# Substitutions in a nanobody against an Odoribacteraceae polysaccharide deacetylase

The target is a polysaccharide deacetylase from Odoribacteraceae, possibly a single domain of it. Its site spans helices, strands and loops, mixing tyrosine rings with serines and charged side chains.

Every structure and binding outcome here is a computational prediction, not a measured result.

Target sequence: MITKLKCVYRKITQKSRLEEYRQILTAAIGQGYRVMTLREWVELGFPRDKIFLLRHDVDIDARGAGRMYEIEKELHVRATYYFRHITMRPALMKRMLSDGFEVGLHYETLATFIRESRLETKEQLSEDIYTICRTRLTREIACFREEIGEMQSICSHGSKWNRKLDVSNCLLADEKFREENGILFETYDPELLDNISTYISDSSLNHNHAWRYGKSPLQAIENGDAVILLLTHPGHWNYDFCSNIRKLWLSFVDPN

Starting nanobody: QLQLVESGGGLVQPGGSLRLSCEASGFNYGAYRDAWYRQAPGKQRELVAFIRPLGYKGYADSVKGRFTISRDNAKNTVYLQMNSLRPEDTAIYYCAKESLDFDDDDEDYWGKGTPVTVSS

Predicted complex (target, then binder):
Amino acid sequence: MITKLKCVYRKITQKSRLEEYRQILTAAIGQGYRVMTLREWVELGFPRDKIFLLRHDVDIDARGAGRMYEIEKELHVRATYYFRHITMRPALMKRMLSDGFEVGLHYETLATFIRESRLETKEQLSEDIYTICRTRLTREIACFREEIGEMQSICSHGSKWNRKLDVSNCLLADEKFREENGILFETYDPELLDNISTYISDSSLNHNHAWRYGKSPLQAIENGDAVILLLTHPGHWNYDFCSNIRKLWLSFVDPN
Amino acid sequence: QLQLVESGGGLVQPGGSLRLSCEASGFNYGAYRDAWYRQAPGKQRELVAFIRPLGYKGYADSVKGRFTISRDNAKNTVYLQMNSLRPEDTAIYYCAKESLDFDDDDEDYWGKGTPVTVSS
Repeated sequence: MITKLKCVYRKITQKSRLEEYRQILTAAIGQGYRVMTLREWVELGFPRDKIFLLRHDVDIDARGAGRMYEIEKELHVRATYYFRHITMRPALMKRMLSDGFEVGLHYETLATFIRESRLETKEQLSEDIYTICRTRLTREIACFREEIGEMQSICSHGSKWNRKLDVSNCLLADEKFREENGILFETYDPELLDNISTYISDSSLNHNHAWRYGKSPLQAIENGDAVILLLTHPGHWNYDFCSNIRKLWLSFVDPN
Repeated sequence: QLQLVESGGGLVQPGGSLRLSCEASGFNYGAYRDAWYRQAPGKQRELVAFIRPLGYKGYADSVKGRFTISRDNAKNTVYLQMNSLRPEDTAIYYCAKESLDFDDDDEDYWGKGTPVTVSS
């Protein structure tokens, strides 16, 4: 009881961390890092001379994504943003593309199928189901391109439905699928992952008070790590009273 | 269910060597990195070494040149070869499989740890 009340109070009163985000980017720029999109890095053949890759998974907070984008514009850098169907903001996403940012789909296609079909066991997943889901993902990609604009990368959004059956949406995006759909990469492709020197995520900051994978962005920058990927979730940085309430409600109603 | 069991820890003299093993049982689909962490008494757990799906390796500065991480996929086993051991390497060593394609640590797996003591 008291622990639950403390948790709710903390979420509502959480203060903005956007200036901390700005300080991280300023430190990277000041240490001579080239900040670029994932697409640019892949197209250049994975350069390794002080590269800083900003990736944002927009799970619930599209307004937070917009605020981080404004910071990045002010600092004259480009980042990569992945939006779920429920967090898409077409006007914002079109502006990001026109400003040279990378924008893609944070797809959850297999998770959604598992939820809608009420699958309970991994053995229920057949090749016919994977074919159906690949067809759905092809349509999701086409719809994104029609409504938003160019997209050459996708990022799996893992949810409780994926965890329930111990399967990833990434299974849908094999090499054949990517070639057929004009997708340059999926963010979890082994080749992409192995070219990142230091992979950092904010996902553990709120409950563990620690950066995930054992190194902070400032440590990586100070060490001069060759290729740093900073994965953020904008909702972990964007706090104010209205945003805090909205995020709490969205988390409650999110079907995935 | 994926389970990790460390072995190979023990007492060793300064300058000596140990090889830690982490055997995985069970199967989980996904992108994982294999990692070794250590925790000395009164200190926070720290990353020692990791190896990524295609073999990219990284090391903490304090162990570079002395420790080598490797993986035998046929045996589902990850190794940490520790050479030129120092008293400050004394810690409980944990192996981990950390998910890269799930965006929280609920899909990370940890061993129970194997103690290493470097003492004369």

Numbering is sequential along each chain rather than by an antibody scheme. Residues numbered above 120 belong to the target, and the rest to the nanobody unless stated otherwise.

Initially, CDR2 lies against the target around Asp194, while the acidic CDR3 reaches Tyr188, Tyr213, Arg163 and Arg212. Each candidate is built on and compared with the template, the best design so far.

## Candidate 1: p.Gly55Pro and p.Leu100Tyr

With p.Gly55Pro and p.Leu100Tyr, the design ranks far lower. In the template, Gly55's backbone hydrogen-bonds to Asp194, and Leu100 nestles against Leu193, Tyr199 and Tyr213. The candidate cannot be placed reliably, so backbone strain from proline and crowding from tyrosine are only possibilities.

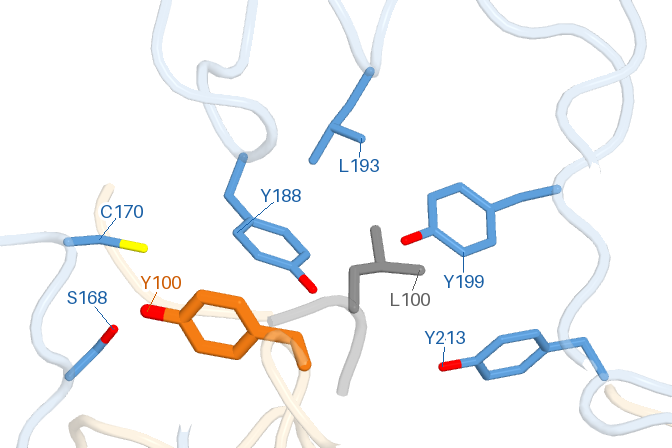
The p.Leu100Tyr substitution, old side chain gray and new orange, with target residues including Leu193, Tyr199 and Tyr213 in blue. Dashes in these pictures mark polar contacts in a single prediction; the text follows the consensus of the predictions, so the two can differ.

## Candidate 2: p.Phe102Tyr and p.Asp103Ser

Pairing p.Phe102Tyr with p.Asp103Ser ranks lower. Tyr102 loses phenylalanine's contact with Asn162. Ser103 removes a negative charge near the target's Asp57 and Asp59, but also a hydrogen bond to His233. These losses may outweigh any relief from repulsion.

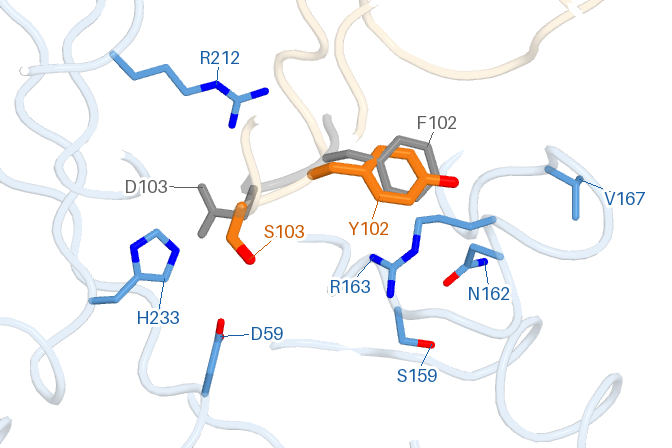
p.Phe102Tyr and p.Asp103Ser beside target Asp59, Asn162 and His233.

## Candidate 3: p.Arg52Met and p.Leu100Pro

The combination of p.Arg52Met and p.Leu100Pro ranks far lower. It removes arginine's hydrogen bonds to the backbone of Leu193, Ile196 and Ser197, along with leucine's hydrophobic side chain. No dependable complex emerges to show what replaces them.

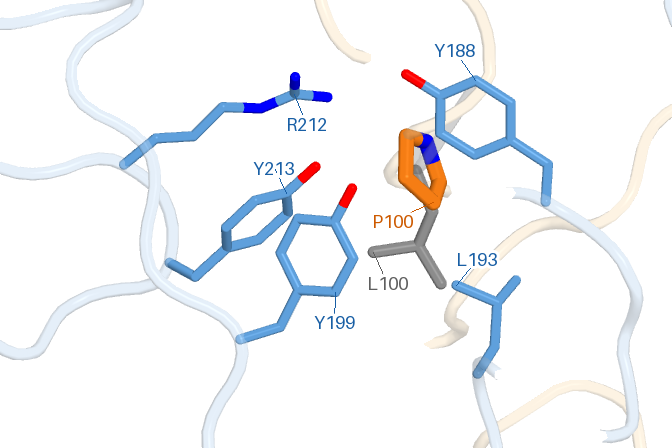
p.Leu100Pro near target Leu193, Tyr199 and Tyr213.

## Candidate 4: p.Asp101Glu and p.Asp104Ser

Carrying p.Asp101Glu and p.Asp104Ser, this candidate ranks higher and becomes the template. Glu101, one carbon longer, keeps the hydrogen bond to Ser168 and also reaches Ser156, while its backbone bonds to Tyr188. Ser104 trades a salt bridge with Arg163 for a backbone bond to Arg212. Either substitution could supply the gain.

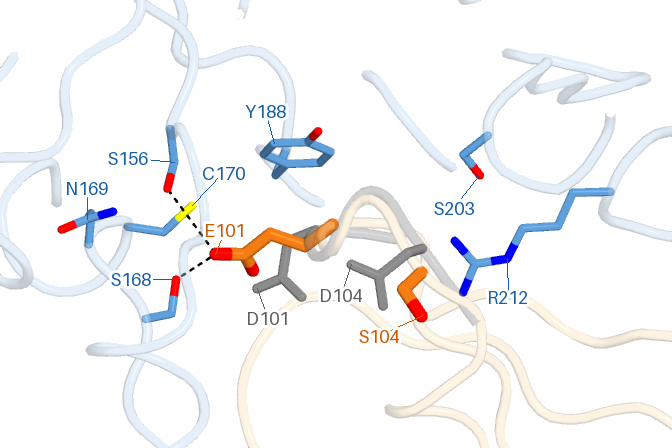
p.Asp101Glu and p.Asp104Ser with target Ser156, Ser168, Tyr188 and Arg212.

## Candidate 5: p.Glu98Val

On its own, p.Glu98Val ranks far lower. Valine still touches Tyr213, but Arg33 loses its hydrogen bond to that residue's backbone, and Glu101 its backbone bond to Tyr188. Glutamate may therefore help position neighboring nanobody residues.

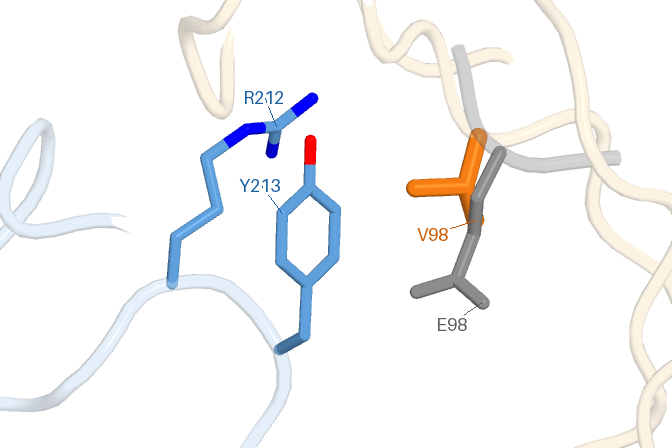
p.Glu98Val beside target Arg212 and Tyr213.

## Candidate 6: p.Ser99Tyr and p.Phe102Leu

Together, p.Ser99Tyr and p.Phe102Leu rank lower. Position 99 keeps its backbone bonds to Arg212 and Tyr213, whereas Leu102 gives up packing against Gly158 and Asn162. A flat ring plausibly fits that surface better.

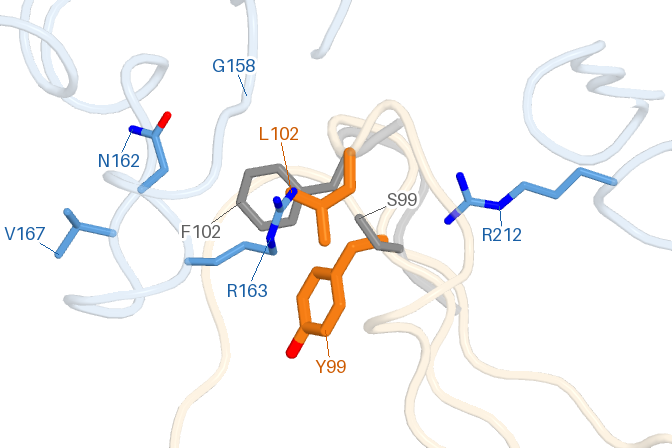
p.Phe102Leu and p.Ser99Tyr with target Gly158, Asn162 and Arg212.

## Candidate 7: p.Glu107Asp

The p.Glu107Asp candidate ranks higher and is the new template. Glutamate merely rests against Arg163; the shorter aspartate adds a salt bridge. Asp103 also gains hydrogen bonds to Ser201 and Ser203. These gains apparently outweigh backbone bonds lost at positions 100 to 102.

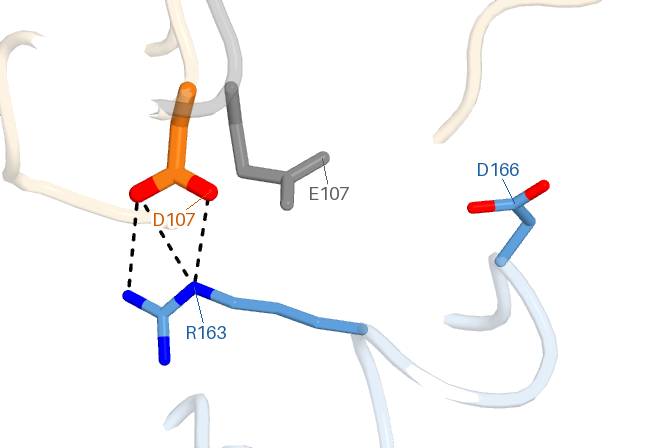
p.Glu107Asp near target Arg163 and Asp166.

## Candidate 8: p.Gly58Gln, p.Asp103Pro and p.Asp108Asn

Introducing p.Gly58Gln, p.Asp103Pro and p.Asp108Asn leaves the design ranking lower. Gln58 reaches the Ser197 backbone, but both replaced aspartates lose their salt bridges to Arg212, with Asn108 making a hydrogen bond instead. Proline also cannot make Asp103's side-chain bonds to Ser201, Ser203 and Tyr213, a likely cost.

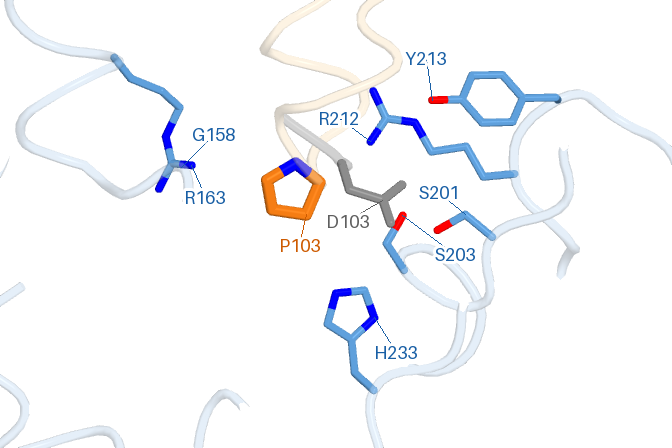
p.Asp103Pro among target Ser201, Ser203, Arg212 and Tyr213.

## Candidate 9: p.Ser99Tyr and p.Phe102Leu

On the current template, p.Ser99Tyr with p.Phe102Leu ranks lower. Tyr99 now only grazes the target, losing its backbone bonds. Leu102 touches Gly158, Ser159 and Arg163 but again misses Asn162, so both positions may contribute.

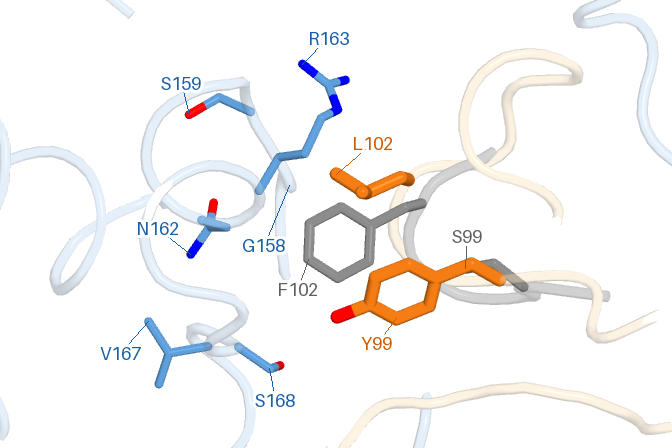
p.Phe102Leu and p.Ser99Tyr with target Gly158, Ser159, Asn162 and Arg163.

## Candidate 10: p.Leu54Ile

With p.Leu54Ile, the nanobody ranks lower. Isoleucine branches closer to the backbone, yet meets Pro190, Glu191 and Asp194 as leucine does. The contacts do not explain the drop.

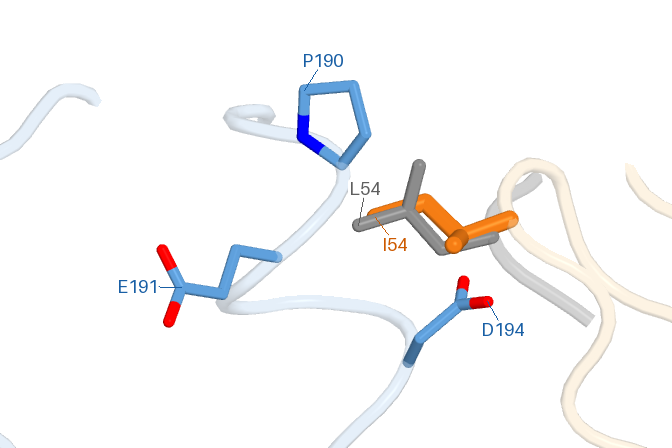
p.Leu54Ile against target Pro190, Glu191 and Asp194.

## Candidate 11: p.Tyr56Ala and p.Gly58Gln

Given p.Tyr56Ala and p.Gly58Gln, the nanobody ranks far lower. Alanine preserves the Asp194 contacts but loses tyrosine's packing against Ser197, which Gln58 scarcely reaches. Losing the broad ring probably leaves this surface poorly covered.

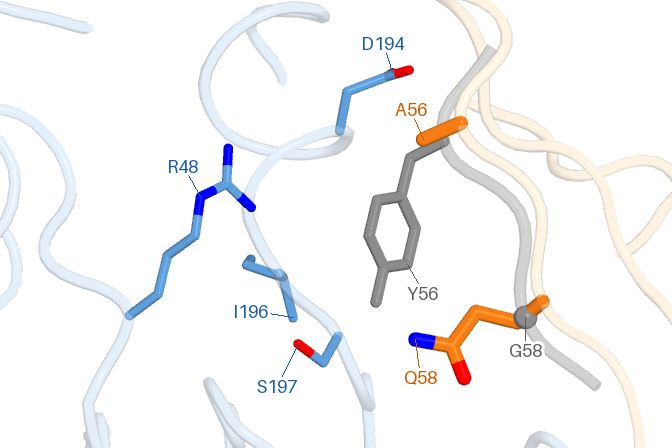
p.Tyr56Ala and p.Gly58Gln near target Arg48, Asp194 and Ser197.

## Candidate 12: p.Tyr56Ala, p.Gly58Gln and p.Ser99Tyr

The trio p.Tyr56Ala, p.Gly58Gln and p.Ser99Tyr ranks far lower. Tyr99 retains serine's backbone bonds, and Gln58 hydrogen-bonds to the Ser197 backbone. Neither seems to compensate for the missing ring at position 56.

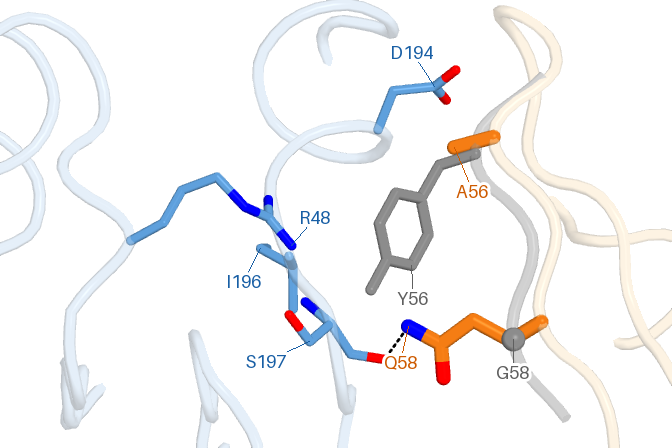
p.Tyr56Ala and p.Gly58Gln with target Asp194, Ile196 and Ser197.

## Candidate 13: p.Gly58Gln

Alone, p.Gly58Gln ranks lower. Glutamine bonds to the Ser197 backbone where glycine has no lasting contact, so the contacts leave the decline unexplained. The steeper fall of candidate 11 points to an additional cost from p.Tyr56Ala.

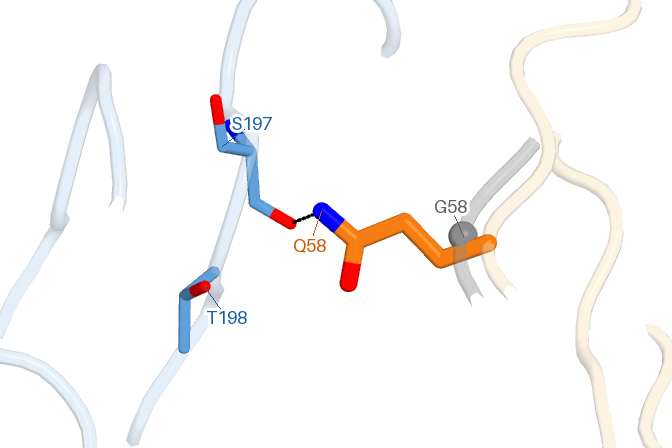
p.Gly58Gln beside target Ser197 and Thr198.

## Candidate 14: p.Glu101Trp and p.Phe102Tyr

The candidate bearing p.Glu101Trp and p.Phe102Tyr ranks lower. Trp101 exchanges hydrogen bonds to Ser156 and Ser168 for packing around Val167 and Leu171, while Tyr102 bonds to the backbone of Asn162 and Val167. Leu100 loses Tyr199 and Tyr213, suggesting that the added bulk displaces the loop.

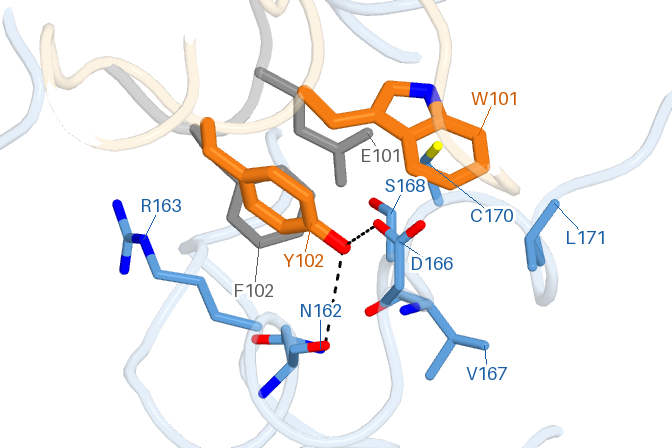
p.Phe102Tyr and p.Glu101Trp among target Asn162, Val167, Ser168 and Leu171.

## Candidate 15: p.Arg52Phe, p.Glu101Tyr and p.Asp103Thr

With p.Arg52Phe, p.Glu101Tyr and p.Asp103Thr, the design ranks far lower. Phe52 replaces hydrogen bonds to the target backbone with packing, Tyr101 loses Ser156, and Thr103 loses the Arg212 salt bridge and bonds to Ser201 and Tyr213. The accumulated polar losses are a plausible cause.

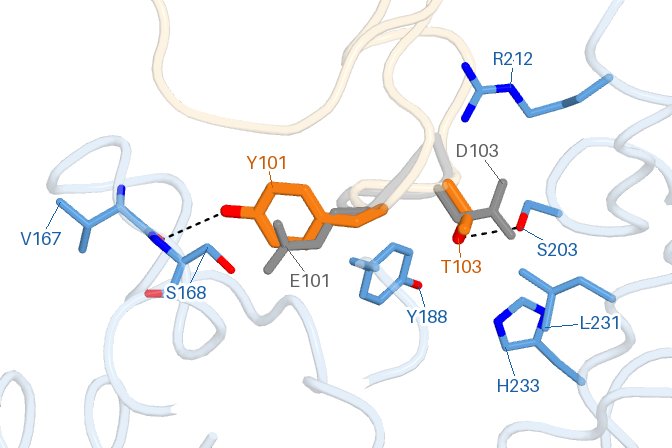
p.Asp103Thr and p.Glu101Tyr with target Ser168, Tyr188, Ser203 and Arg212.

## Candidate 16: p.Arg52Met, p.Ser99Tyr and p.Asp107Ser

Combining p.Arg52Met, p.Ser99Tyr and p.Asp107Ser ranks higher, and all three enter the template. Met52 lies against Leu193 and Asp194 in place of arginine's hydrogen bonds. Tyr99 keeps only the backbone bond to Tyr213, and Ser107 swaps the Arg163 salt bridge for a hydrogen bond.

Elsewhere, Tyr29 gains packing against Arg163, Pro53 against Leu193, and Leu100 against Tyr188. A closer overall fit may explain the rise, though no single substitution can be credited. Methionine's acceptance here suggests that proline is the greater problem in candidate 3.

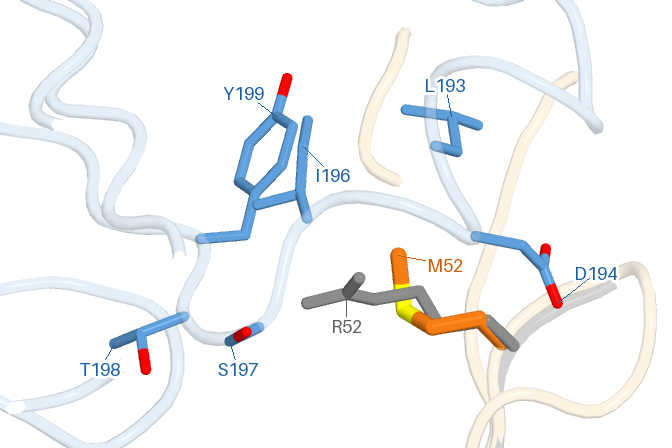
p.Arg52Met beside target Leu193, Asp194 and Ile196.

## Candidate 17: p.Gly58Gln, p.Asp103Pro and p.Ser107Asp

The set p.Gly58Gln, p.Asp103Pro and p.Ser107Asp ranks far lower. Asp107 restores the Arg163 salt bridge, but Pro103 forfeits the one to Arg212 and aspartate's side-chain hydrogen bonds. Gln58 only brushes the surface, and Tyr56 loses bonds to the target's Arg48 and Ser197. Both loops appear to suffer.

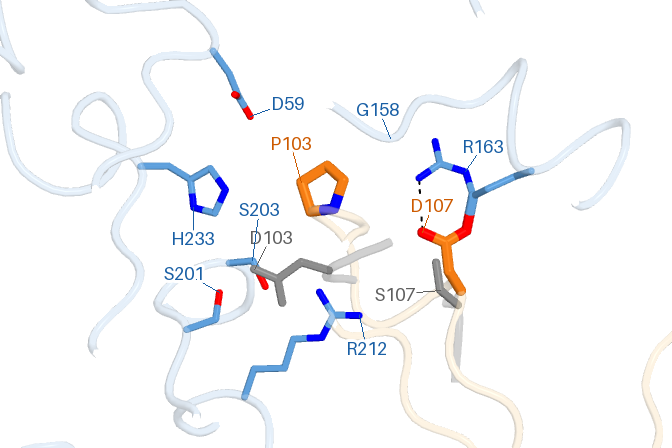
p.Asp103Pro and p.Ser107Asp with target Arg163, Ser201, Ser203 and Arg212.

## The resulting design

Candidate 16 is the best overall, ranking far higher than the start, with a confidently predicted interface. It carries p.Arg52Met, p.Ser99Tyr, p.Asp101Glu, p.Asp104Ser and p.Glu107Ser.

Final nanobody: QLQLVESGGGLVQPGGSLRLSCEASGFNYGAYRDAWYRQAPGKQRELVAFIMPLGYKGYADSVKGRFTISRDNAKNTVYLQMNSLRPEDTAIYYCAKEYLEFDSDDSDYWGKGTPVTVSS

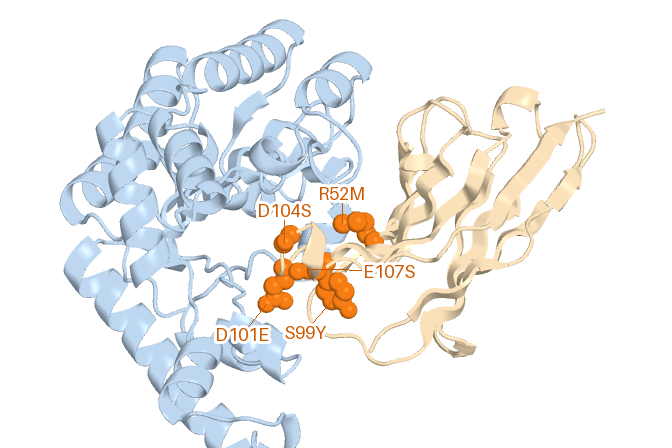
The whole final complex, target pale blue and nanobody pale orange, with side chains that differ from the start as orange spheres.

## What this target wants from a binder

In CDR3, the predictions favor hydrophobic packing surrounded by well-placed acids. Leu100 fits among Leu193 and the target's tyrosines, and Phe102 covers Gly158, Asn162 and Arg163. Glu101 reaches Ser156 and Ser168, Asp103 bonds to Ser201 and Ser203, and Asp103, Asp105 and Asp108 pair with Arg212. Glutamate is preferred to valine at 98, while a short polar side chain at 107 suits Arg163.

In CDR2, they favor Leu54, Gly55 and aromatic Tyr56 around Asp194, with methionine accommodated at 52.

They disfavor glutamine at 58 and isoleucine at 54. Every candidate that replaces Leu100, Phe102 or Asp103, or puts an aromatic ring at 101, also ranks lower, although those substitutions are only tested in combination.